The target was a glycosyltransferase from Acuticoccus, possibly a single domain of it: MKIFVGYDAREDDAYRVCVQSILRHATGPVSVHPLKQDVLRELGLYTRSADVGAATAFSLTRFLTPYLAAADDYCVFVDCDFLFTRSVTDVLDRLEPNKAVHVVQHDYVPRQQMKMDGRTQSTYPRKNWSSFILFDGRHPKVKALTPSVVNTESPAYLHRFSWLEDDEIGKLDLTWNFLVGEYDAPSTPPASIHYTNGGPWFENCQDVDFADLWTNEYAMLRP

The starting design was an 82-residue minibinder: MKEFFVNDFIILYLINGKLKIVFNYDAKEPEFKKEFKKILQFKNDDELIKYLIKSVKQAYKKGKLTKEEYKELKKGIKNYRQ

Computed backbone of the complex, before any changes:
């Protein structure tokens, strides 16, 4: 499975922990690819002007994932602020047929107005649907998600999946994108823990739900 | 996890005898465009396997790998399929 992880230099520790958790829990063959905006710009694959309002450096480059995967198979995009407790390949176990993508279809009102990195948290339709995306690279509309589309369409068009019909968007269980601080923490750790409002790599986020799991993973990183 | 830096762009891991691949692109590296374009052009896992076996053989010849590490990596690479 090809897995593309968003990279933002402000959250390098989050990226390293995310990648390590993928590797440690993977039960089958995986390849992990960083989505680095500067690399994609240097290759001429990402040409948009810098967006100071974007939450992350990979806000729109995530939609280059199926193009970069270049395979008639499933591939994954994930945000860097995730911790995996199961194999990412387990996401394939119970898929709906004939979907272009599978996402956790969150329906929530944010509990916080400001993220722990100091940025204002906005509310908009299908918020956090695109932080973990399983793409079907065989689907014609996934193949149509070209660099031209990613570089020219609005952020709302991309993030709200307006390039798809609603019946082409599959649903994943909440366990694959559990929003820390937005849902009540279960007693059993989710498969995919999303520190959506900041995690223990920020000084003021060391007591969030599942912070101990993140910190234990961080302690296992090579110096 | 034991890391194998066989070139500047690819880190290999063997976890329970299974190969994991991490790509490590940096826009500041002078050869990254050439290697990125090469890897992007692989049509299937067999082309990637062939590239990795060549890279590991070169790393072994340069003394970057022990004989045991070289044998383990070759086995893991040959069994790599998605």
């Amino acid at each position: 499975m090809k897995i593309f992880v968003g990279y933002d230099a402000r959250e390098d520790d989050a990226y390293r922990v995310c990648v390590q958790s993928i590797l440690r829990h993977a039960t089958g063959p995986v390849s992990v690819h960083p989505l680095k905006q500067d690399v994609l710009r240097e290759l001429g694959l990402y040409t948009r002007s810098a967006d100071v309002g974007a939450a992350t450096a990979f806000s729109l480059t995530r939609f280059l994932t199926p193009y970069l995967a270049a395979a008639d198979d499933y591939c994954v995009f994930v945000d860097c602020d995730f911790l995996f407790t199961r194999s990412v390949t387990d996401v394939l176990d119970r898929l709906e047929p004939n979907k272009a993508v599978h996402v956790v279809q969150h329906d929530y009102v944010p509990r916080q107005q400001m993220k722990m990195d100091g940025r204002t948290q906005s509310t908009y339709p299908r918020k956090n649907w695109s932080s973990f995306i399983l793409f079907d690279g065989r689907h014609p509309k996934v193949k149509a998600l070209t660099p031209s589309v990613v570089n020219t369409e609005s952020p709302a068009y991309l993030h709200r999946f307006s390039w798809l019909e609603d019946d082409e968007i599959g649903k994943l269980d909440l366990t694959w994108n559990f929003l820390v601080g937005e849902y009540d923490a279960p007693s059993t750790p989710p498969a995919s823990i999303h520190y959506t409002n900041g995690g223990p790599w920020f000084e003021n986020c060391q007591d969030v739900d599942f912070a101990d799991l993140w910190t234990n993973e961080y302690a296992m990183l090579r110096p | 996890m034991k890391e194998f830096f066989v070139n500047d762009f690819i880190i290999l891991y063997l976890i329970n005898g299974k190969l994991k691949i991490v790509f490590n692109y940096d826009a500041k590296e002078p050869e990254f465009k050439k290697e990125f374009k090469k890897i992007l052009q692989f049509k299937n896992d067999d082309e990637l396997i062939k590239y990795l076996i060549k890279s590991v053989k070169q790393a072994y010849k340069k003394g970057k790998l022990t004989k045991e590490e070289y044998k383990e990596l070759k086995k893991g690479i040959k069994n790599y399929r998605q």

All the structures and binding outcomes here came from computation, and none was measured.

The site centred on a target strand, where Val30 and Val32 made backbone hydrogen bonds with the binder's third strand. On one side, the binder's sheet and N-terminus gathered around Leu23 of a target helix. On the other, the binder's first helix and the preceding loop covered target Val39, Glu42, Leu43 and Leu68. Each variant was built on the best design so far, the incumbent.

Given Val22Lys+Asp26Ile, the binder was predicted to bind worse. Lys22, in the third strand, kept valine's contact with target Leu23 and reached Val19, while loop residue 26 lost its faint touch on target Val39. A charge among hydrocarbon side chains was a plausible cost, though the edits were not separated.

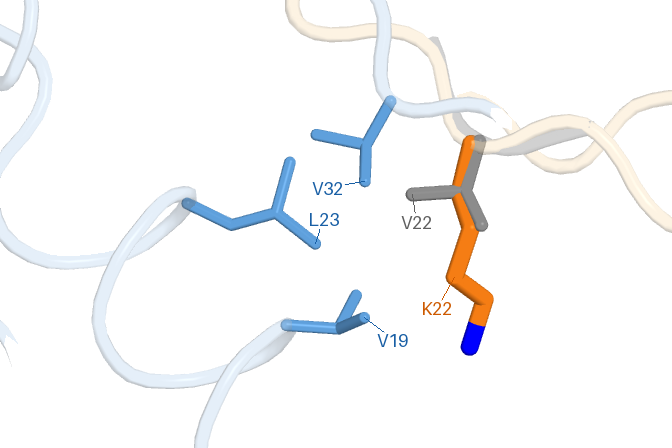
Val22Lys beside target Val19, Leu23 and Val32, with the old side chain gray, the new one orange and target residues blue. Each close-up shows one of several predicted models, with close polar atoms joined by dashes; only those that persist from model to model count as bonds in the text.

Relative to the incumbent, Ala27Tyr+Phe32Arg seemed to disfavor complex formation in the model. Binder Ala27 had rested against target Asp38 and Val39, and Phe32, in the first helix, against Val39, Glu42 and Leu43. The tyrosine only grazed the target and the arginine found no stable partner, so either edit could have spoiled the fit.

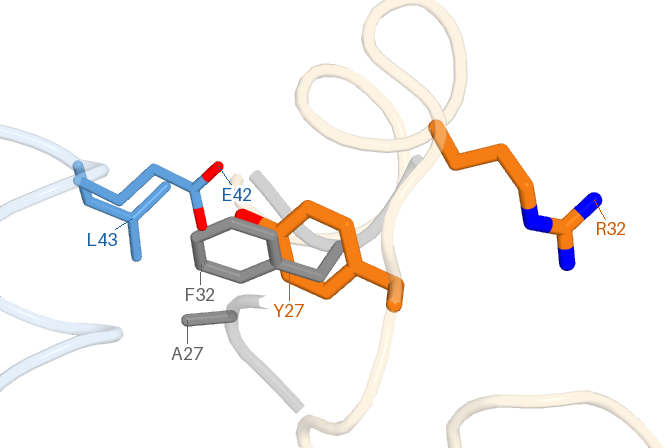
Ala27Tyr+Phe32Arg near target Glu42 and Leu43, with the old binder laid onto the new pose.

Variant Met1Pro came back with a predicted loss in affinity. The binder's first residue had lain across target Gln20, Leu23 and Arg24, its backbone hydrogen-bonding to Arg222. Proline kept only Gln20, probably because its compact ring lacked methionine's reach.

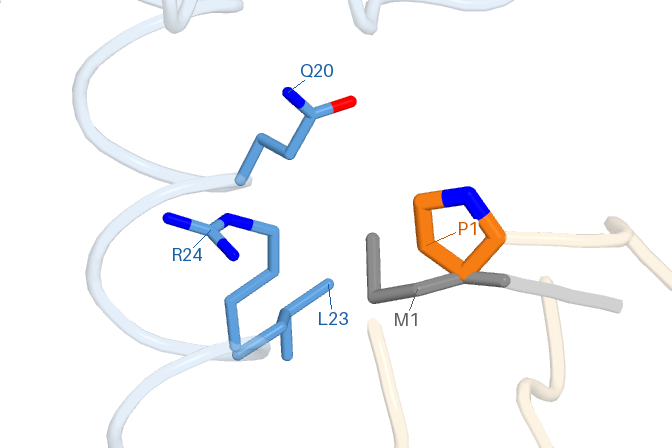
Met1Pro beside target Gln20, Leu23 and Arg24.

With Ile21Val, the binder was expected to bind less well. This strand residue kept its backbone bonds to target Val30 and Val32 and its contact with Ser31, so its own contacts did not explain the result. Farther away, the binder's termini lost packing against target Arg24 and Met1.

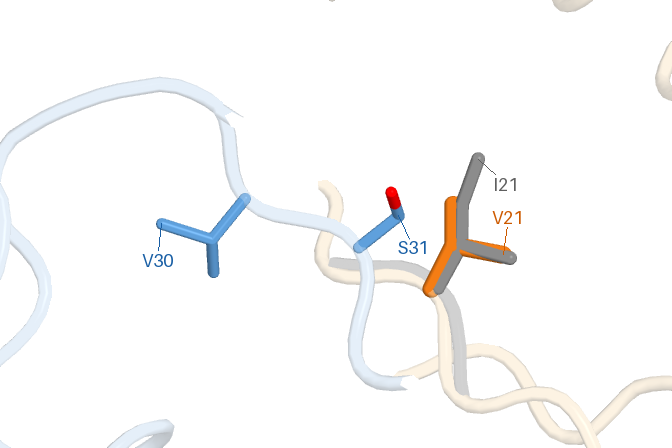
Ile21Val beside target Val30 and Ser31.

Against the incumbent, Lys20Val appeared to disfavor the modelled complex strongly. From the third strand, lysine had stretched over target Leu23, Ala26 and Val30 and hydrogen-bonded to the backbone of Ala26 and Gly28. Valine retained only Leu23 and Val30, suggesting that this target loop needed a long side chain with a hydrogen-bond donor.

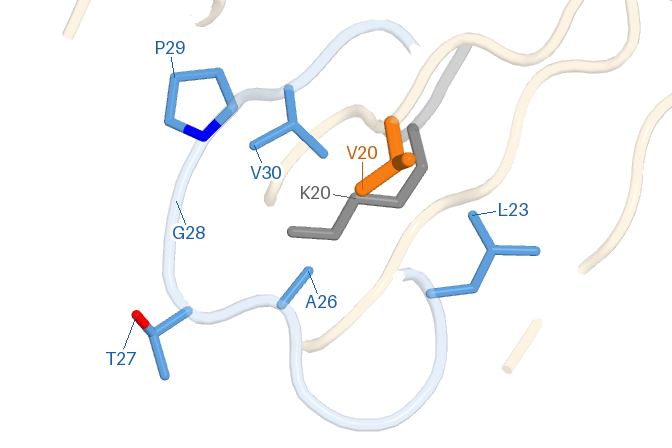
Lys20Val among target Leu23 and residues Ala26 through Val30.

For variant Lys20Tyr, the computed result was a large loss in affinity. Tyrosine preserved lysine's packing and the bond to target Ala26, but missed Gly28. Length and a donor were apparently not enough; a flexible chain ending in an ammonium group may have suited the loop's carbonyls better than a rigid phenol.

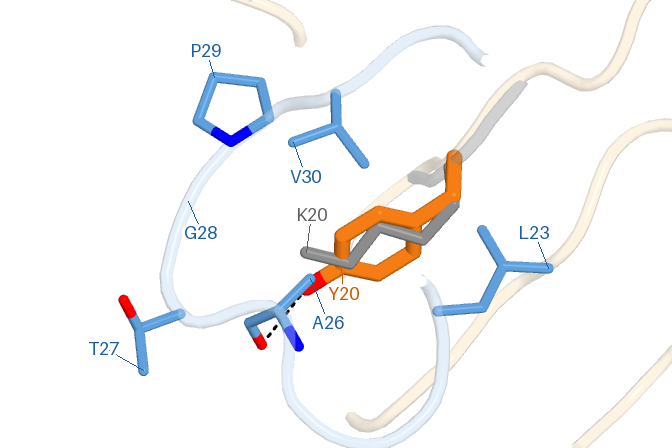
Lys20Tyr among target Leu23 and residues Ala26 through Val30.

Given Glu3Asp+Lys33Arg, the binder was predicted to hold the target more weakly. Both salt bridges survived, from binder position 3 to target Arg222 and from position 33 to target Glu42. Arginine added a bond to the Glu42 backbone but left target Leu43. Conserving charge did not conserve packing, although neither edit could be blamed alone.

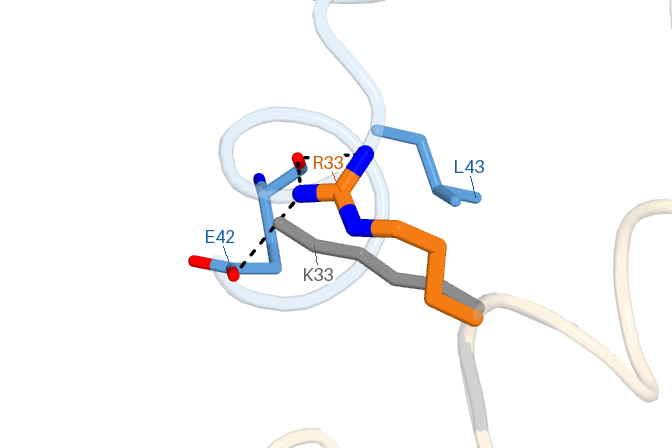
Lys33Arg beside target Glu42 and Leu43.

Compared with the incumbent, Ala27Asn seemed to make the computed complex less favorable. This loop residue traded packing against target Asp38 and Val39 for a hydrogen bond to Asp38, and binder Lys33 lost its salt bridge. The larger, polar side chain may have unsettled a close fit.

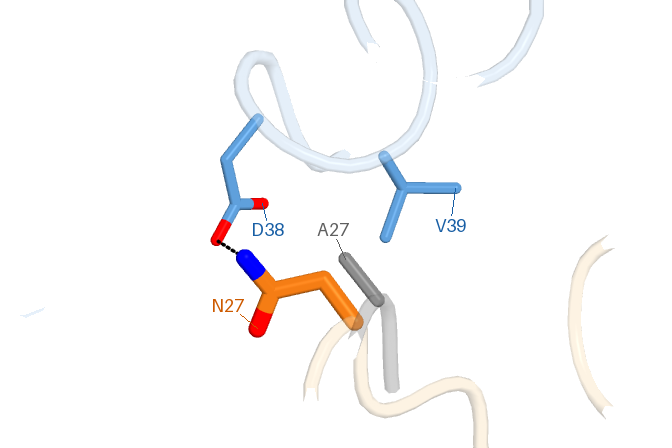
Ala27Asn beside target Asp38 and Val39.

Variant Tyr80Phe showed essentially no change in predicted affinity. Near the binder's C-terminus, the ring still lay against target Pro29 and now also met Val30, so the hydroxyl appeared dispensable. The edit was not kept.

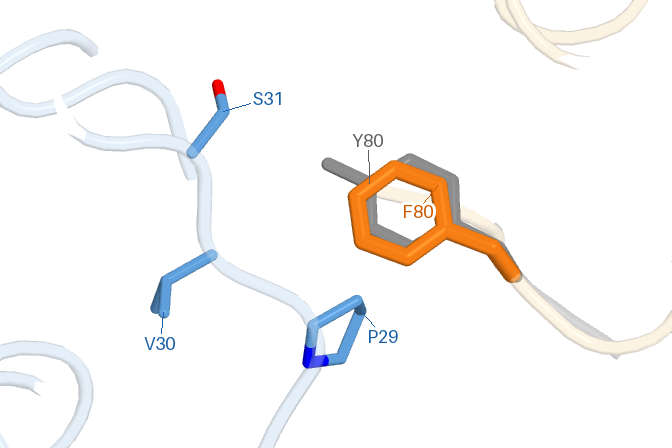
Tyr80Phe beside target Pro29, Val30 and Ser31.

With Ile15Phe+Leu19Val, weaker binding was expected. Binder Ile15, in the second strand, had leaned on target Leu23, whereas phenylalanine merely brushed Arg24. Binder position 19 lost its marginal contact with target Pro29 and Val30. The aromatic ring perhaps fitted poorly beside Leu23, but the pairing left that uncertain.

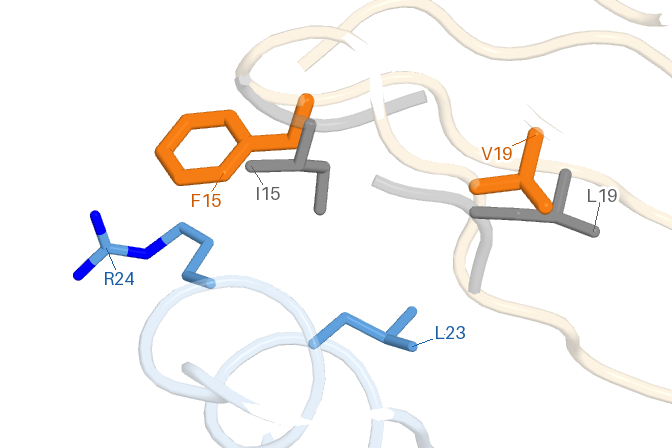
Ile15Phe+Leu19Val near target Leu23 and Arg24.

Relative to the incumbent, Glu3Trp was computed to disfavor association. Tryptophan still touched target Arg222 but could not replace glutamate's salt bridge, and binder Met1 slipped off target Leu23. Losing the charge pair probably contributed.

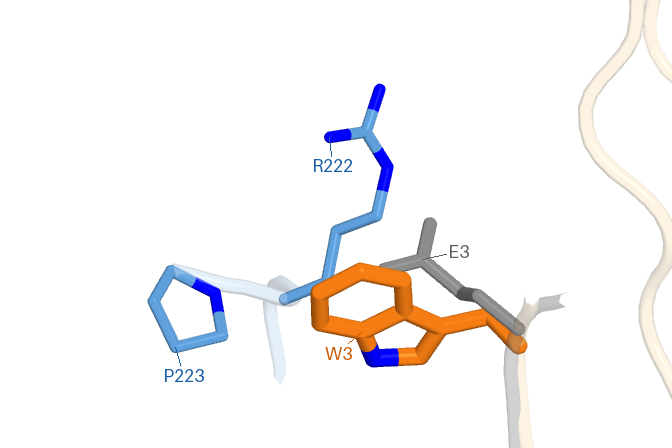
Glu3Trp beside target Arg222 and Pro223.

Variant Ile15Thr+Phe32Asn registered a loss in modelled affinity. Threonine gave up target Leu23, asparagine gave up target Val39, Glu42 and Leu43, and the binder shifted its position. Smaller polar residues had presumably removed hydrophobic support on both sides of the paired strand.

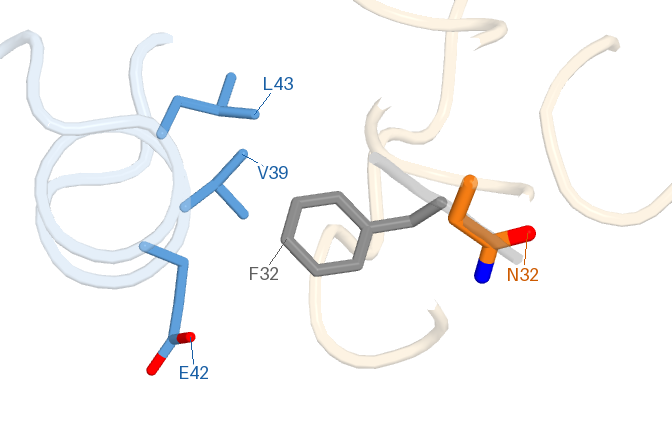
Phe32Asn near target Val39, Glu42 and Leu43.

Given Leu40Arg, the binder was predicted to bind far better. Leucine, in the first helix, had touched target Leu68. Arginine instead lay against target Tyr67 and Ala70 and hydrogen-bonded to the Tyr67 backbone, while binder Phe36 gained target Leu45. Its long stem likely supplied packing while delivering a donor to an available carbonyl. This variant replaced the starting design as the incumbent.

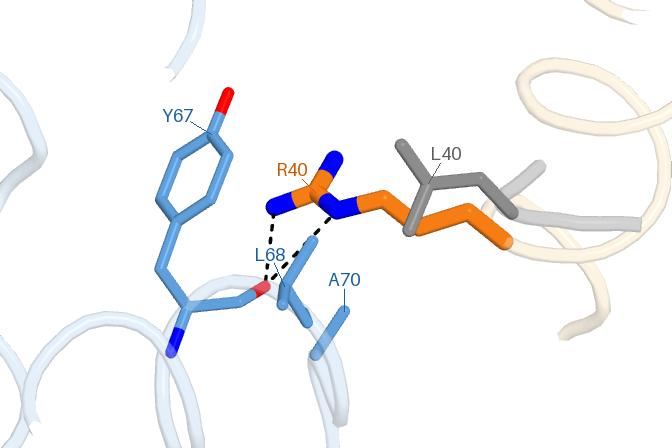
Leu40Arg beside target Tyr67, Leu68 and Ala70.

Tried on this new incumbent, Lys20Tyr seemed to disfavor the predicted complex sharply. Tyrosine again kept the bond to target Ala26 and lost the one to Gly28, and added contact with Val30 did not compensate. The preference for lysine thus held in both backgrounds.

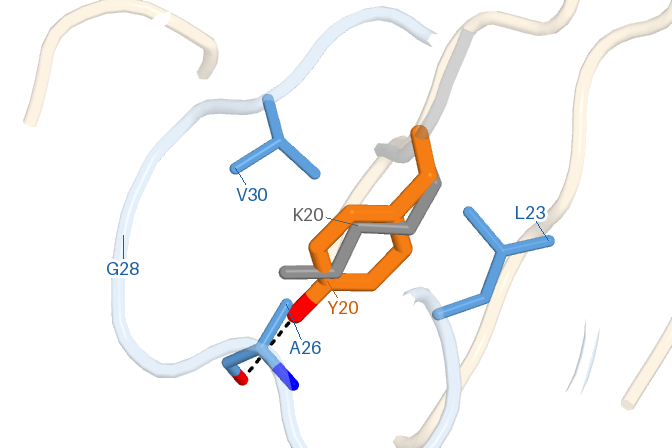
Lys20Tyr beside target Leu23, Ala26, Gly28 and Val30.

Variant Phe36Ile gave a large drop in computed affinity. From the binder's first helix, phenylalanine had spanned target Leu43, Leu45 and Leu68, but isoleucine reached only Leu43. This leucine cluster apparently required the ring's reach as well as its hydrophobicity.

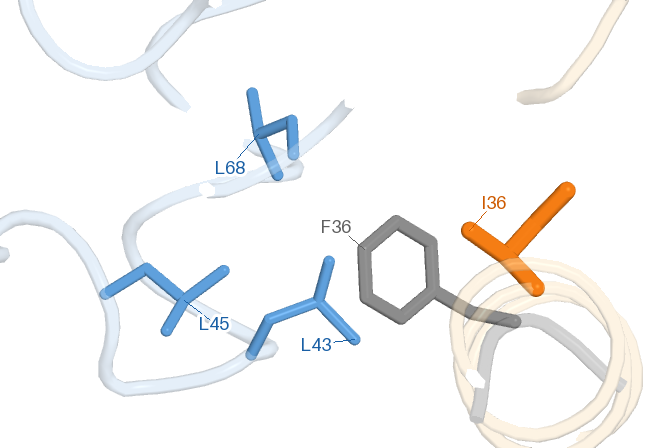
Phe36Ile beside target Leu43, Leu45 and Leu68.

With Val22Ile+Gln82Ile, the binder was expected to bind better. Ile22 kept target Leu23 and exchanged Val32 for Pro34. At the C-terminus, where the incumbent's glutamine only skimmed target Pro29, isoleucine settled against target Met1, Lys2 and Pro29. Extra nonpolar surface at either position could have helped, and both edits joined Leu40Arg in the incumbent.

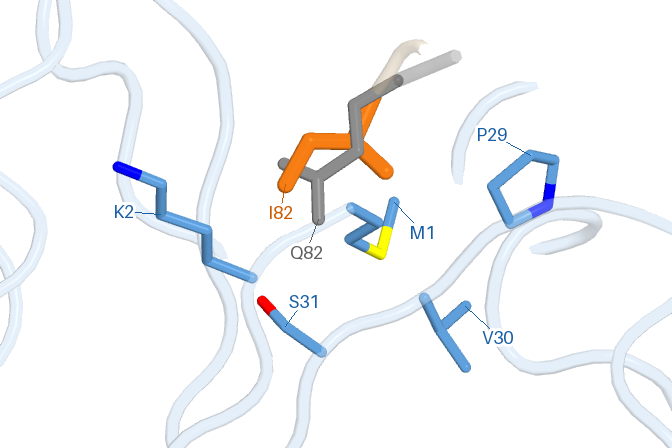
Gln82Ile beside target Met1, Lys2, Pro29, Val30 and Ser31.

Against that incumbent, Tyr25Ala appeared to disfavor complex formation greatly in the model. This loop tyrosine had covered target Val39 and made a backbone hydrogen bond to Lys36. The variant could not be placed reliably, so its contacts were unknown; the ring may have both packed and steadied the loop.

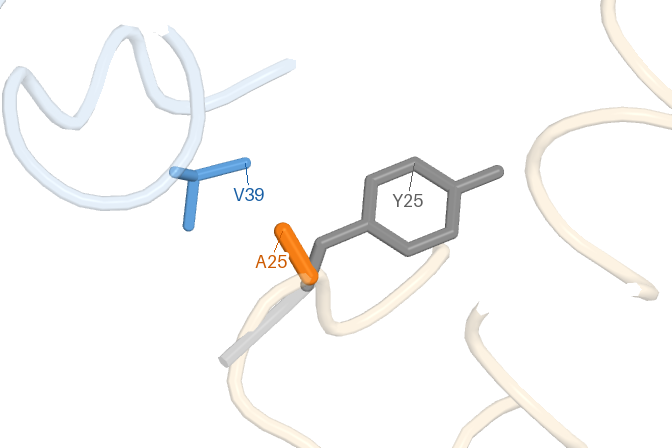
Tyr25Ala near target Val39, with the variant laid onto the earlier design's pose.

Variant Lys18Tyr+Ile21Pro returned a large predicted loss in affinity. Binder position 18 lost only a faint contact with target Thr27. Pro21 kept the backbone bond to target Val32 but lost the one to Val30. Proline's lack of an amide hydrogen made broken strand pairing the likelier cause, though it was not tested alone.

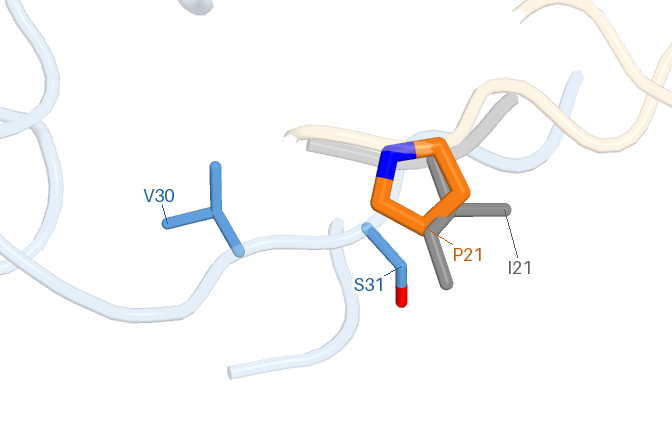
Ile21Pro beside target Val30 and Ser31.

The best design overall carried Val22Ile+Leu40Arg+Gln82Ile and was predicted, with a confidently modelled interface, to bind far better than the start: MKEFFVNDFIILYLINGKLKIIFNYDAKEPEFKKEFKKIRQFKNDDELIKYLIKSVKQAYKKGKLTKEEYKELKKGIKNYRI

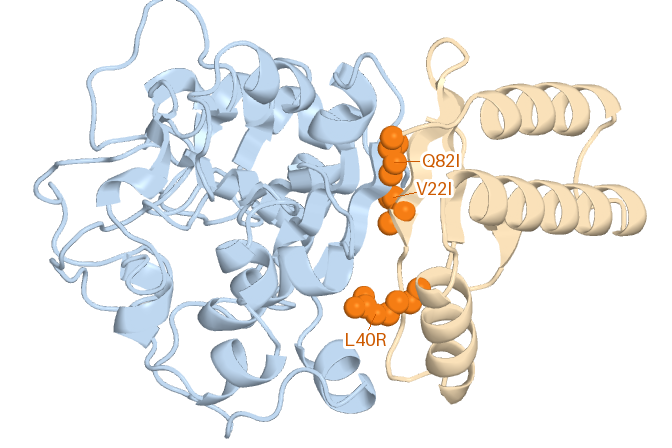
The final complex, with the target pale blue, the binder pale orange and the side chains that differ from the start as orange spheres.

So what did this target want from a binder? The predictions favored an intact strand pairing, from binder Ile21 and Phe23 to target Val30 and Val32, with hydrophobic cover on both sides. Binder Met1, Tyr13, Ile15 and Ile22 surrounded target Leu23, while the rings of binder Tyr25, Phe32 and Phe36 covered target Val39, Leu43 and Leu68, with a small alanine at binder position 27. Near target Pro29, either tyrosine or phenylalanine served at binder position 80, and Ile82 was favored together with Ile22.

The predictions also favored long, positively charged donors that reached the target's backbone, namely binder Lys20 and Arg40, and retained binder Glu3 and Lys33 opposite target Arg222 and Glu42. They argued most strongly against replacing binder Lys20, shrinking Tyr25 or Phe36 and, with less certain attribution, putting proline in the paired strand. Paired edits also suggested avoiding polar or charged residues at binder positions 15, 22 and 32.